User: The target is a PadR family transcriptional regulator: MRKRGRMQLDEQYAIRLSRLIEPAVLYLLGTGAAAHGYDLLSEVNAMGLTETQVDPGAVYRVLRQLEGEGAVASTWDTSGGGPARRNYELTELGRARLASWVTVIARRAEAMQEFAKHAQELLDKG

The starting nanobody, numbered sequentially along its chain, is: DVQLQASGGGSVQAGGSLRLSCVASQNISKVFGMGWYRQVPGSQRERVALIGRQGTNYAGSVEGRFTISRDNAKNSIYLQMNNLKPEDSAVYYCRALWKRPYWGQGTQVTVSS

Predicted structure:
Amino acid sequence: MRKRGRMQLDEQYAIRLSRLIEPAVLYLLGTGAAAHGYDLLSEVNAMGLTETQVDPGAVYRVLRQLEGEGAVASTWDTSGGGPARRNYELTELGRARLASWVTVIARRAEAMQEFAKHAQELLDKG
Amino acid sequence: DVQLQASGGGSVQAGGSLRLSCVASQNISKVFGMGWYRQVPGSQRERVALIGRQGTNYAGSVEGRFTISRDNAKNSIYLQMNNLKPEDSAVYYCRALWKRPYWGQGTQVTVSS
């Protein structure tokens, strides 16, 4: 039971970090940095917002969810020399969702920075 | 706006090496990522290598042969290309992801067999 409790907490932490795939994808689409799922994966991993390498399936699942909710739209891109690829674009609803993420992320980042500052000051008063 | 100046292209024999350089006009330590892309006529521009906050990644076709690196003091990234093959021939572009993607001018790499 206690081992399962620790594993559940570690699993919940990993799940929470993976929630940042969504704001990363929304941002990348909004900037035009990538439009295809595989390119989005490469950009998300380089960005490092999730702190760990992201499973390719997770990005495609996020894209499917966002499309189903109307936050992104897709078309088939046949302009390249290779097979057709699904091209994603950010919608107005997707921009609103990203704005909500910005608020949440900014607030959390501020709290974490303030905590680190105060904790360091405590340690320096030794 | 960010301006990017790429250099270091040229002609080499297969098996040879080249090093590309890209200098940015602004501080690159805070960008989400920089990288190298390449394009042959008639094809889409494709990723070669990215360098960001969490490290690097490479296209499968170049992994083990190419190394991307960053020198924040010089606002530069580099692409060391070893064991070059004719299929590596392309125009190479550097890119910085700031508030939007910014692209450098291309530099031609030609690998002859």
């Amino acid at each position: 039971m206690r081992k399962r409790g620790r594993m559940q907490l570690d699993e919940q932490y990993a799940i929470r970090l993976s929630r940042l795939i969504e704001p990363a994808v929304l941002y990348l689409l909004g900037t035009g940095a990538a439009a295809h799922g595989y390119d989005l994966l490469s950009e998300v991993n380089a960005m490092g917002l999730t702190e760990t390498q992201v499973d390719p399936g997770a990005v495609y699942r996020v894209l499917r969810q966002l499309e189903g909710e109307g936050a992104v739209a897709s078309t088939w891109d046949t302009s390249g020399g290779g097979p057709a690829r699904r091209n994603y674009e950010l919608t107005e609803l997707g921009r609103a969702r990203l704005a909500s993420w910005v608020t949440v992320i900014a607030r959390r980042a501020e709290a974490m920075q303030e905590f680190a500052k105060h904790a360091q000051e405590l340690l320096d008063k030794g | 706006d960010v301006q990017l100046q790429a250099s270091g292209g040229g002609s080499v024999q297969a098996g040879g090496s080249l090093r590309l350089s890209c200098v940015a006009s602004q501080n690159i330590s805070k960008v989400f990522g920089m990288g190298w892309y390449r394009q042959v006529p008639g094809s889409q521009r494709e990723r070669v290598a990215l360098i960001g906050r969490q490290g690097t990644n490479y296209a499968g076709s170049v992994e083990g042969r190419f190394t991307i690196s960053r020198d924040n003091a010089k606002n530069s990234i580099y692409l060391q290309m070893n064991n070059l093959k004719p299929e590596d021939s392309a125009v190479y572009y550097c890119r910085a992801l700031w508030k939007r993607p910014y692209w450098g001018q291309g530099t031609q790499v030609t690998v002859s067999s």

Advisor: All structures and binding effects discussed here are computed predictions, not measurements.

User: In the binder's CDR3, L97 rests on target A33, W98 hydrogen-bonds through its backbone to target Y27, and K99 grazes Y27 and T31. With L97T+W98G+K99I, is binding tightened or loosened?

Advisor: Loosened, by the look of the prediction, so the starting design remains the baseline. The variant cannot be placed reliably on the target, which leaves the cause open.

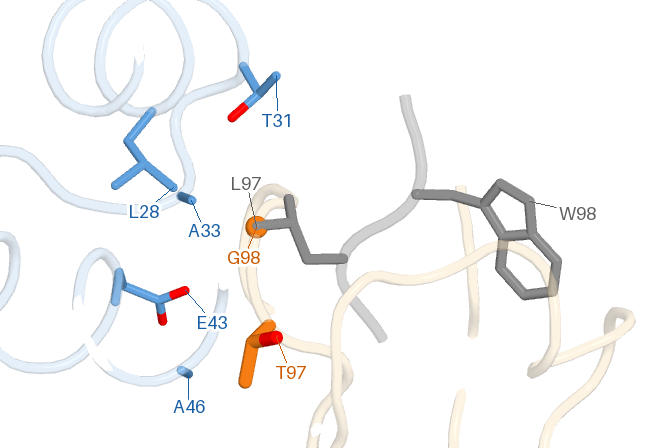
L97T and W98G near target T31, A33 and E43, with old side chains gray, new ones orange and target residues blue. Throughout, dashed lines are the polar contacts of just the one model drawn; a bond that most other predictions lack is treated as absent in the text.

User: Binder F32 in CDR1 touches target Y27 and M47. In CDR2, Q54 meets target G48, E51 and T52, hydrogen-bonding to E51's backbone, while G55 has no steady partner. What would you expect from F32M+Q54L+G55A?

Advisor: Expect stronger binding, probably; this becomes the baseline. M32 keeps target Y27, L54 keeps G48, and A55 reaches A46. Binder N57 and L97 gain packing on target A46 and T31, respectively. Added nonpolar contact may outweigh the lost hydrogen bonds to the target backbone at S42, A46 and E51.

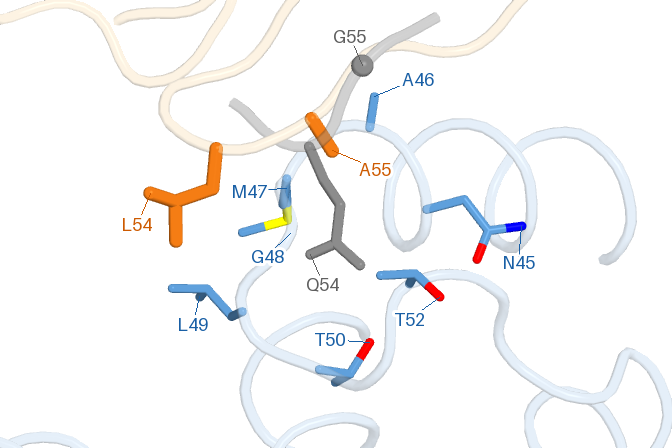
Q54L and G55A beside target A46, M47, G48 and T52.

User: Binder L50 lies against target E43 and A46, and L54 against target G48. Does L50V+L54I push affinity up or down?

Advisor: Down, and sharply, in the prediction. No dependable pose emerges. Both replacements branch close to the backbone, so leucine's shape may matter beyond its hydrophobicity.

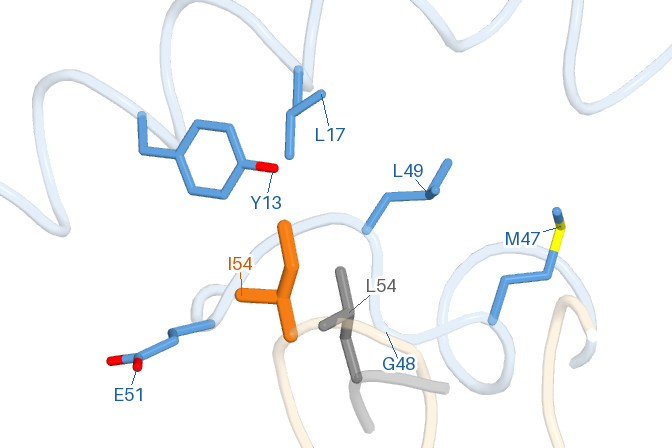
L54I near target M47, G48, L49 and E51.

User: Binder M32 touches target Y27, and L97 touches target T31 and A33. Predict the consequence of M32W+L97T for target engagement.

Advisor: Probably no change in predicted engagement, so the baseline stays. W32 shifts to target M47 and L49, while T97 keeps only A33. Binder A55 and R95 gain hydrogen bonds to the target backbone. Gains and losses plausibly cancel.

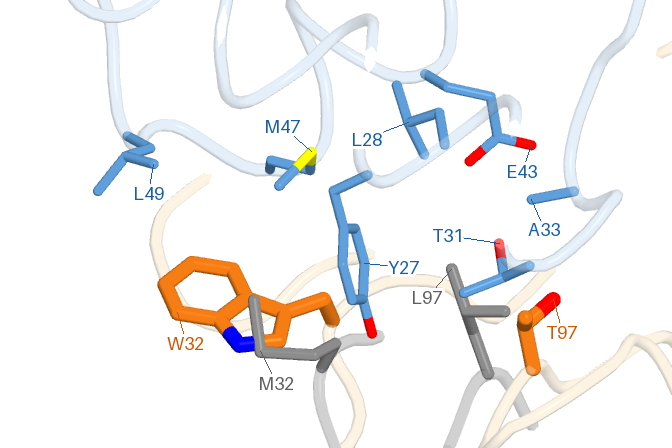
M32W and L97T among target Y27, T31, A33, M47 and L49.

User: Binder G52 shares a backbone hydrogen bond with target A46, R53 brushes target M47, and P101 sits on target G32. Does G52R+R53K+P101A tighten or loosen binding?

Advisor: The prediction has it loosened. R52 lies against target A46 and M47, bonding to the latter's backbone, A101 bonds to target T31's backbone, and K53 has no lasting contact. Binder L54 and A55 lose their packing, suggesting that CDR2 sits less snugly.

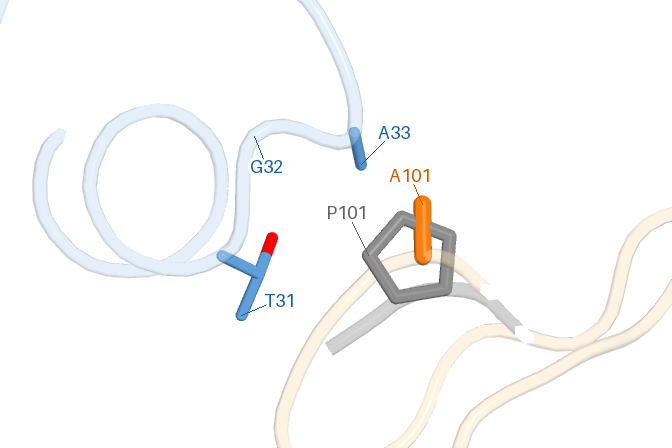
P101A beside target T31, G32 and A33.

User: Binder G52 has that backbone bond to target A46, and K99 only skims target T31. What would you expect from G52S+K99T?

Advisor: Expect stronger binding, probably, and both edits carry forward. S52 hydrogen-bonds to the backbone of target A46 and M47 and nestles against M47, which binder M32 now also reaches. T99 remains peripheral. A small hydroxyl side chain seems suited to this exposed backbone, though neither edit is tested alone.

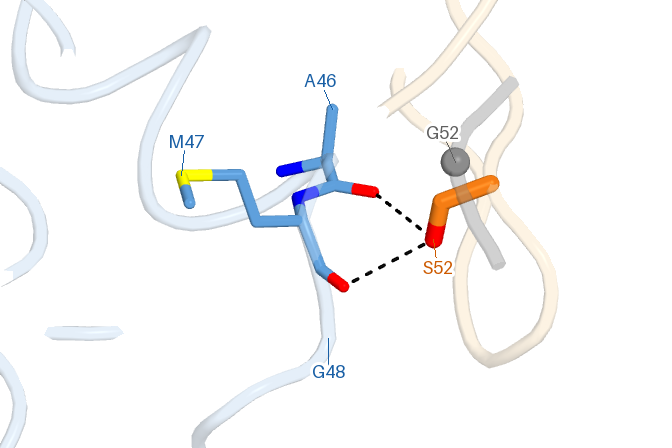
G52S beside target A46, M47 and G48.

User: Binder M32 now contacts target Y27 and M47, while L97 covers target T31 and A33. Does M32F+L97T move affinity up or down?

Advisor: Far down, as predicted, with no trustworthy pose to explain it. F32 and T97 each appear in earlier designs that dock, so the combination or its surroundings may be responsible.

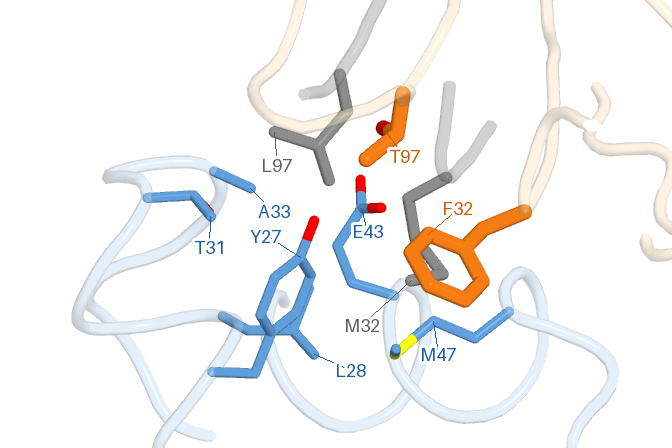
M32F and L97T among target Y27, T31, A33 and M47.

User: Binder S52 bonds to target A46 and M47, R100 grazes target T31, and P101 meets target G32. Predict the consequence of S52A+R100K+P101A.

Advisor: Probably weaker engagement, as modelled. A52 still touches target M47 but lacks serine's hydrogen bonds, and binder L54 and N57 lose target G48 and S42, respectively. K100 and A101 gain contacts around target T31, apparently too little to compensate.

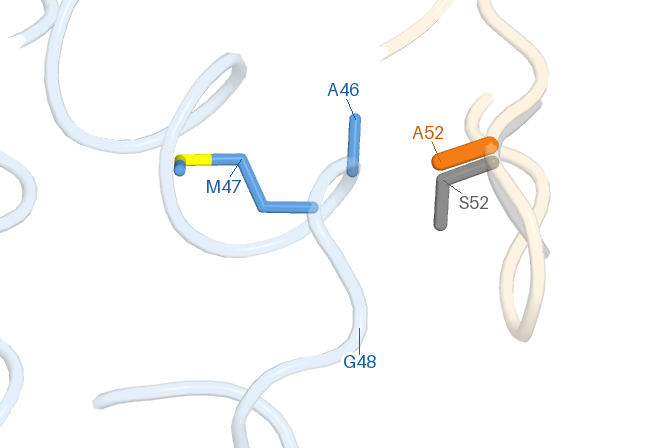
S52A beside target A46, M47 and G48.

User: Binder G33 has no steady contact, and W98 bonds through its backbone to target Y27. With G33L+W98G, is binding tightened or loosened?

Advisor: Tightened, by the look of the model, making this the baseline. L33 settles against target E43, A46 and M47, plausibly filling empty space along the helix. G98 keeps the Y27 bond, which needs no side chain. The edits' separate contributions remain unknown.

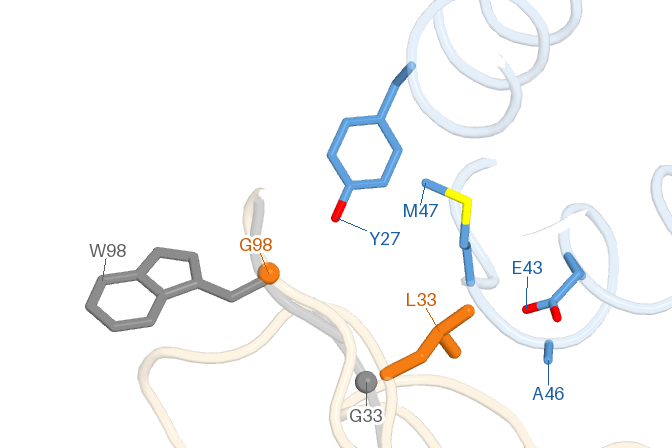
G33L and W98G with target Y27, E43, A46 and M47.

User: Binder L50 touches target E43 and A46, N57 touches target S42 and A46, and P101 touches target G32. What would you expect from L50I+N57D+P101G?

Advisor: Expect much weaker binding, likely. The pose is uncertain, so reasons are guesses: aspartate may be unwelcome near acidic target E43, and glycine may slacken CDR3.

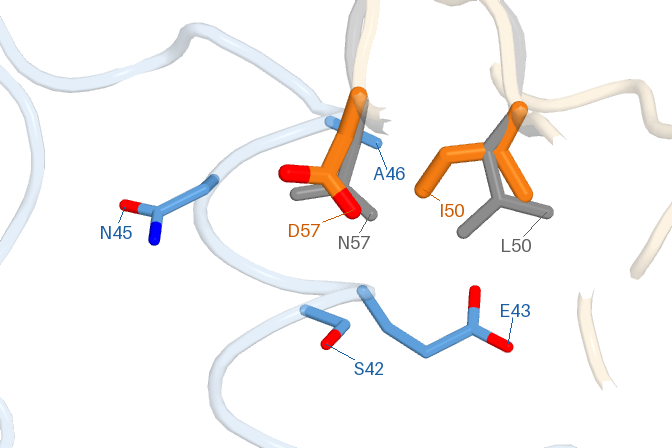
L50I and N57D, overlaid on the earlier pose, near target S42, E43 and A46.

User: Binder L54 meets target G48, and L97 now spans target Y27, T31 and A33. Does L54Q+L97Y push affinity up or down?

Advisor: Down by a wide predicted margin. Q54 retains target G48, but Y97 turns to target E43 and hydrogen-bonds there. Binder Y37 loses its own E43 bond, G98 loses target Y27, and L33 loses target M47. The bulky ring may gain its bond at the expense of established ones.

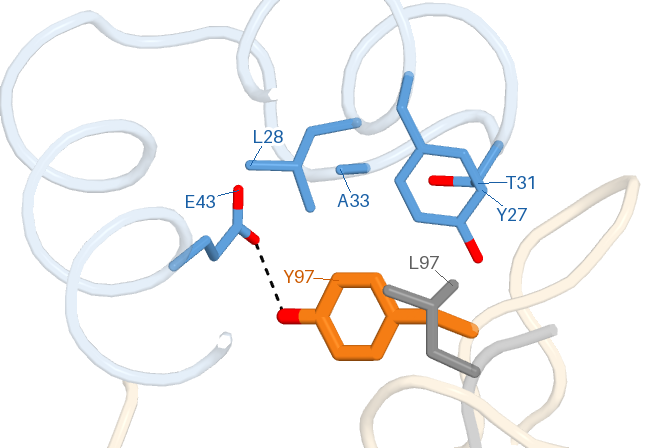
L97Y among target Y27, T31, A33 and E43.

User: Binder S52 holds the backbone of target A46 and M47, with L54 against target G48. Predict the consequence of S52T+L54S.

Advisor: Much weaker engagement is predicted, without a reliable pose. Threonine's extra methyl might crowd the target backbone, while serine at 54 gives up nonpolar surface.

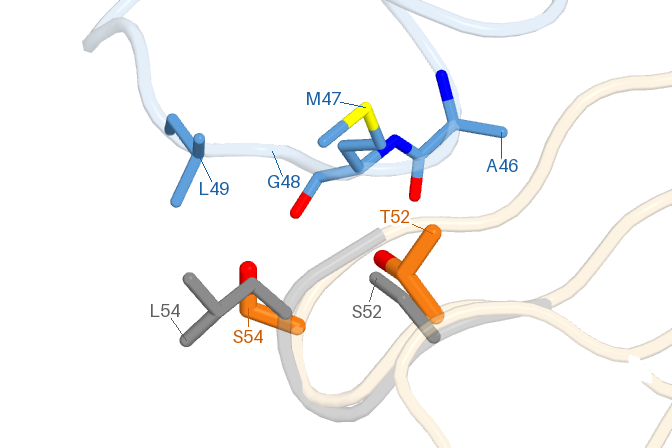
S52T and L54S, overlaid on the earlier pose, beside target A46, M47 and G48.

User: Binder G98 bonds to target Y27, R100 skims target T31, and P101 rests on target G32. Does G98S+R100E+P101Y tighten or loosen binding?

Advisor: It looks greatly loosened in the prediction. No clear docking arrangement appears, and simultaneous changes in CDR3 flexibility, charge and bulk obscure the cause.

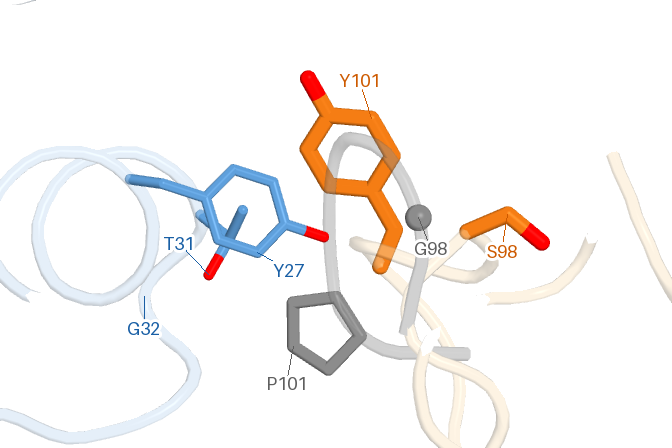
G98S and P101Y, overlaid on the earlier pose, near target Y27, T31 and G32.

User: Binder L54 covers target G48, and N57 lies against target S42 and A46. What would you expect from L54G+N57I?

Advisor: Expect weaker binding, likely. G54 hardly reaches target G48, and I57 shifts to target N45 and A46. Binder R47 gains a salt bridge to target D39, which seemingly cannot offset the lost packing.

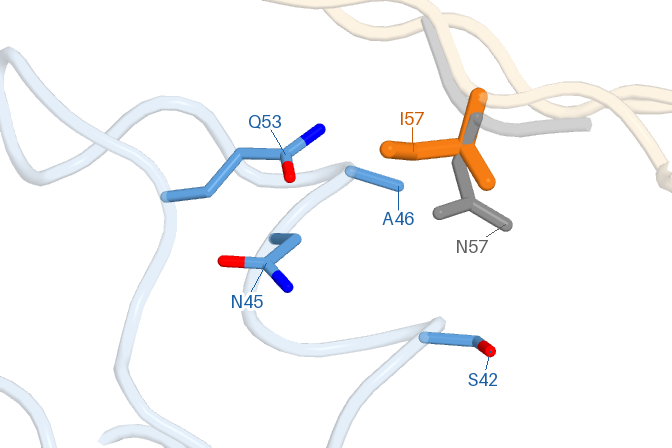
N57I near target S42, N45 and A46.

User: Binder L97 spans target Y27, T31 and A33, beside G98's backbone bond to Y27. Does L97R+G98R send affinity up or down?

Advisor: Steeply down, by prediction. The complex is unresolved, but two long, charged side chains plausibly fit poorly where leucine provides nonpolar packing.

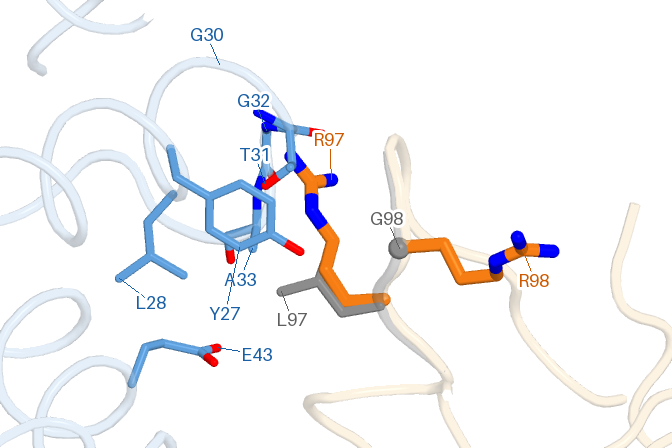
L97R and G98R, overlaid on the earlier pose, near target Y27, T31 and A33.

User: Binder L50 leans on target E43 and A46, and P101 on target G32. Predict the consequence of L50N+P101S.

Advisor: Probably weaker engagement, as computed. N50 hydrogen-bonds to target E43, while S101 only brushes target T31 and A33. Binder L33, A55 and N57 each lose a helix contact, suggesting that the polar bond is a poor trade for close packing.

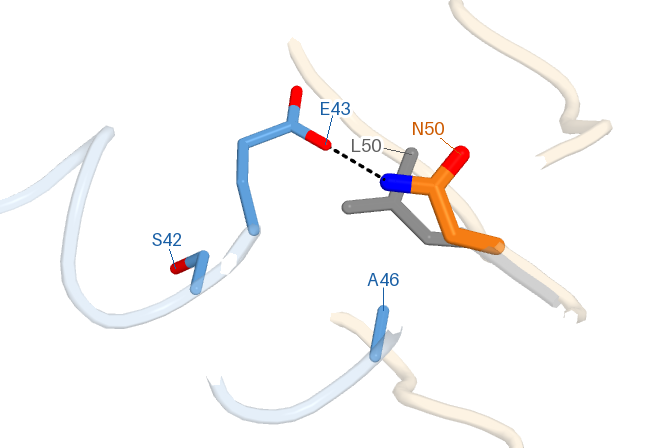
L50N beside target S42, E43 and A46.

User: Binder L54 and P101 touch target loop residues G48 and G32, respectively. With L54G+P101L, is binding tightened or loosened?

Advisor: Loosened considerably, the prediction suggests, with no convincing pose. Removing leucine's surface and proline's rigidity together may unsettle both loop contacts.

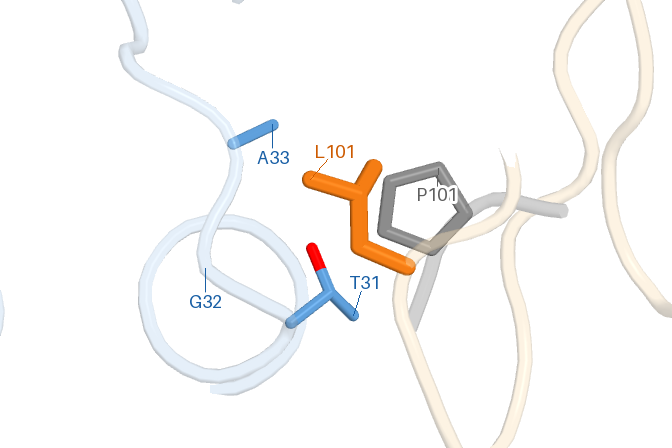
P101L beside target T31, G32 and A33.

User: Binder L50 contacts target E43 and A46, S52 bonds to target A46 and M47, and R95 forms a salt bridge with E43. What would you expect from L50R+S52N+R95L?

Advisor: Expect far weaker binding, likely. No pose is dependable enough to show why, although leucine cannot keep the salt bridge, and larger residues at 50 and 52 may crowd the helix.

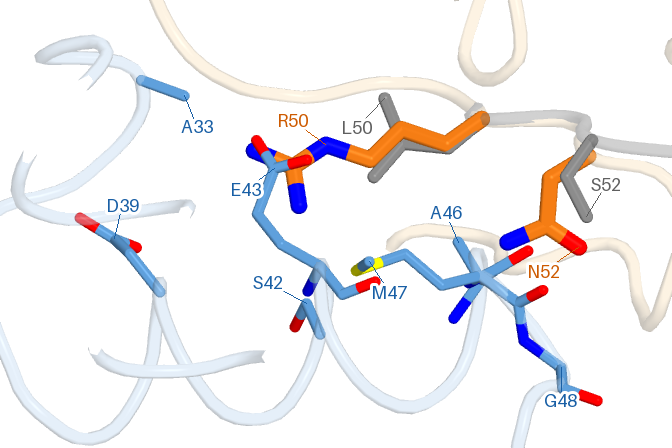
L50R and S52N, overlaid on the earlier pose, near target S42, E43, A46 and M47.

User: Which design comes out best, and what does this target want from a binder?

Advisor: The best carries F32M+G33L+G52S+Q54L+G55A+W98G+K99T and is predicted to bind far better than the start, with a confidently modelled interface: DVQLQASGGGSVQAGGSLRLSCVASQNISKVMLMGWYRQVPGSQRERVALISRLATNYAGSVEGRFTISRDNAKNSIYLQMNNLKPEDSAVYYCRALGTRPYWGQGTQVTVSS

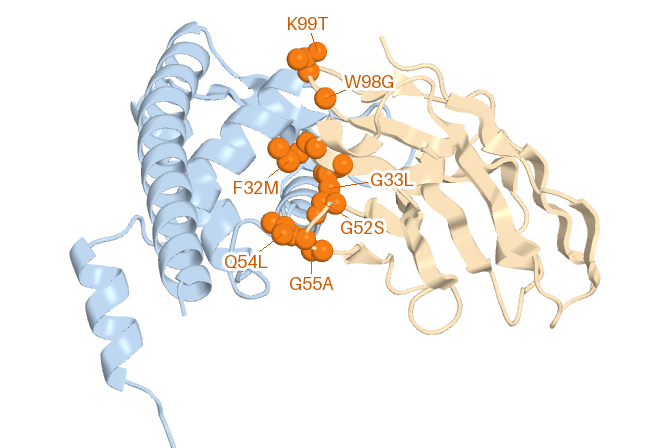
The final complex, with the target pale blue, the binder pale orange and side chains that differ from the start as orange spheres.

The predictions favor nonpolar packing around target E43, A46, M47 and G48, supplied by binder M32, L33, L50, L54 and a small A55. Polar contacts complete that surface: binder S52 bonds to the backbone at the helix end, Y37 and R95 hold target E43, and R47 and N57 meet target S42. At target Y27 and T31 through A33, they favor leucine at binder 97, a backbone bond from 98, where glycine suffices, and proline at 101.

They disfavor variants that replace L50, shorten L54, exchange S52 for alanine or something larger, put tyrosine or arginine at 97, or give up R95 or P101. Those edits all come in combinations, so each preference is an inference. Across these variants, a new hydrogen bond or salt bridge seldom appears to pay when existing packing is lost with it.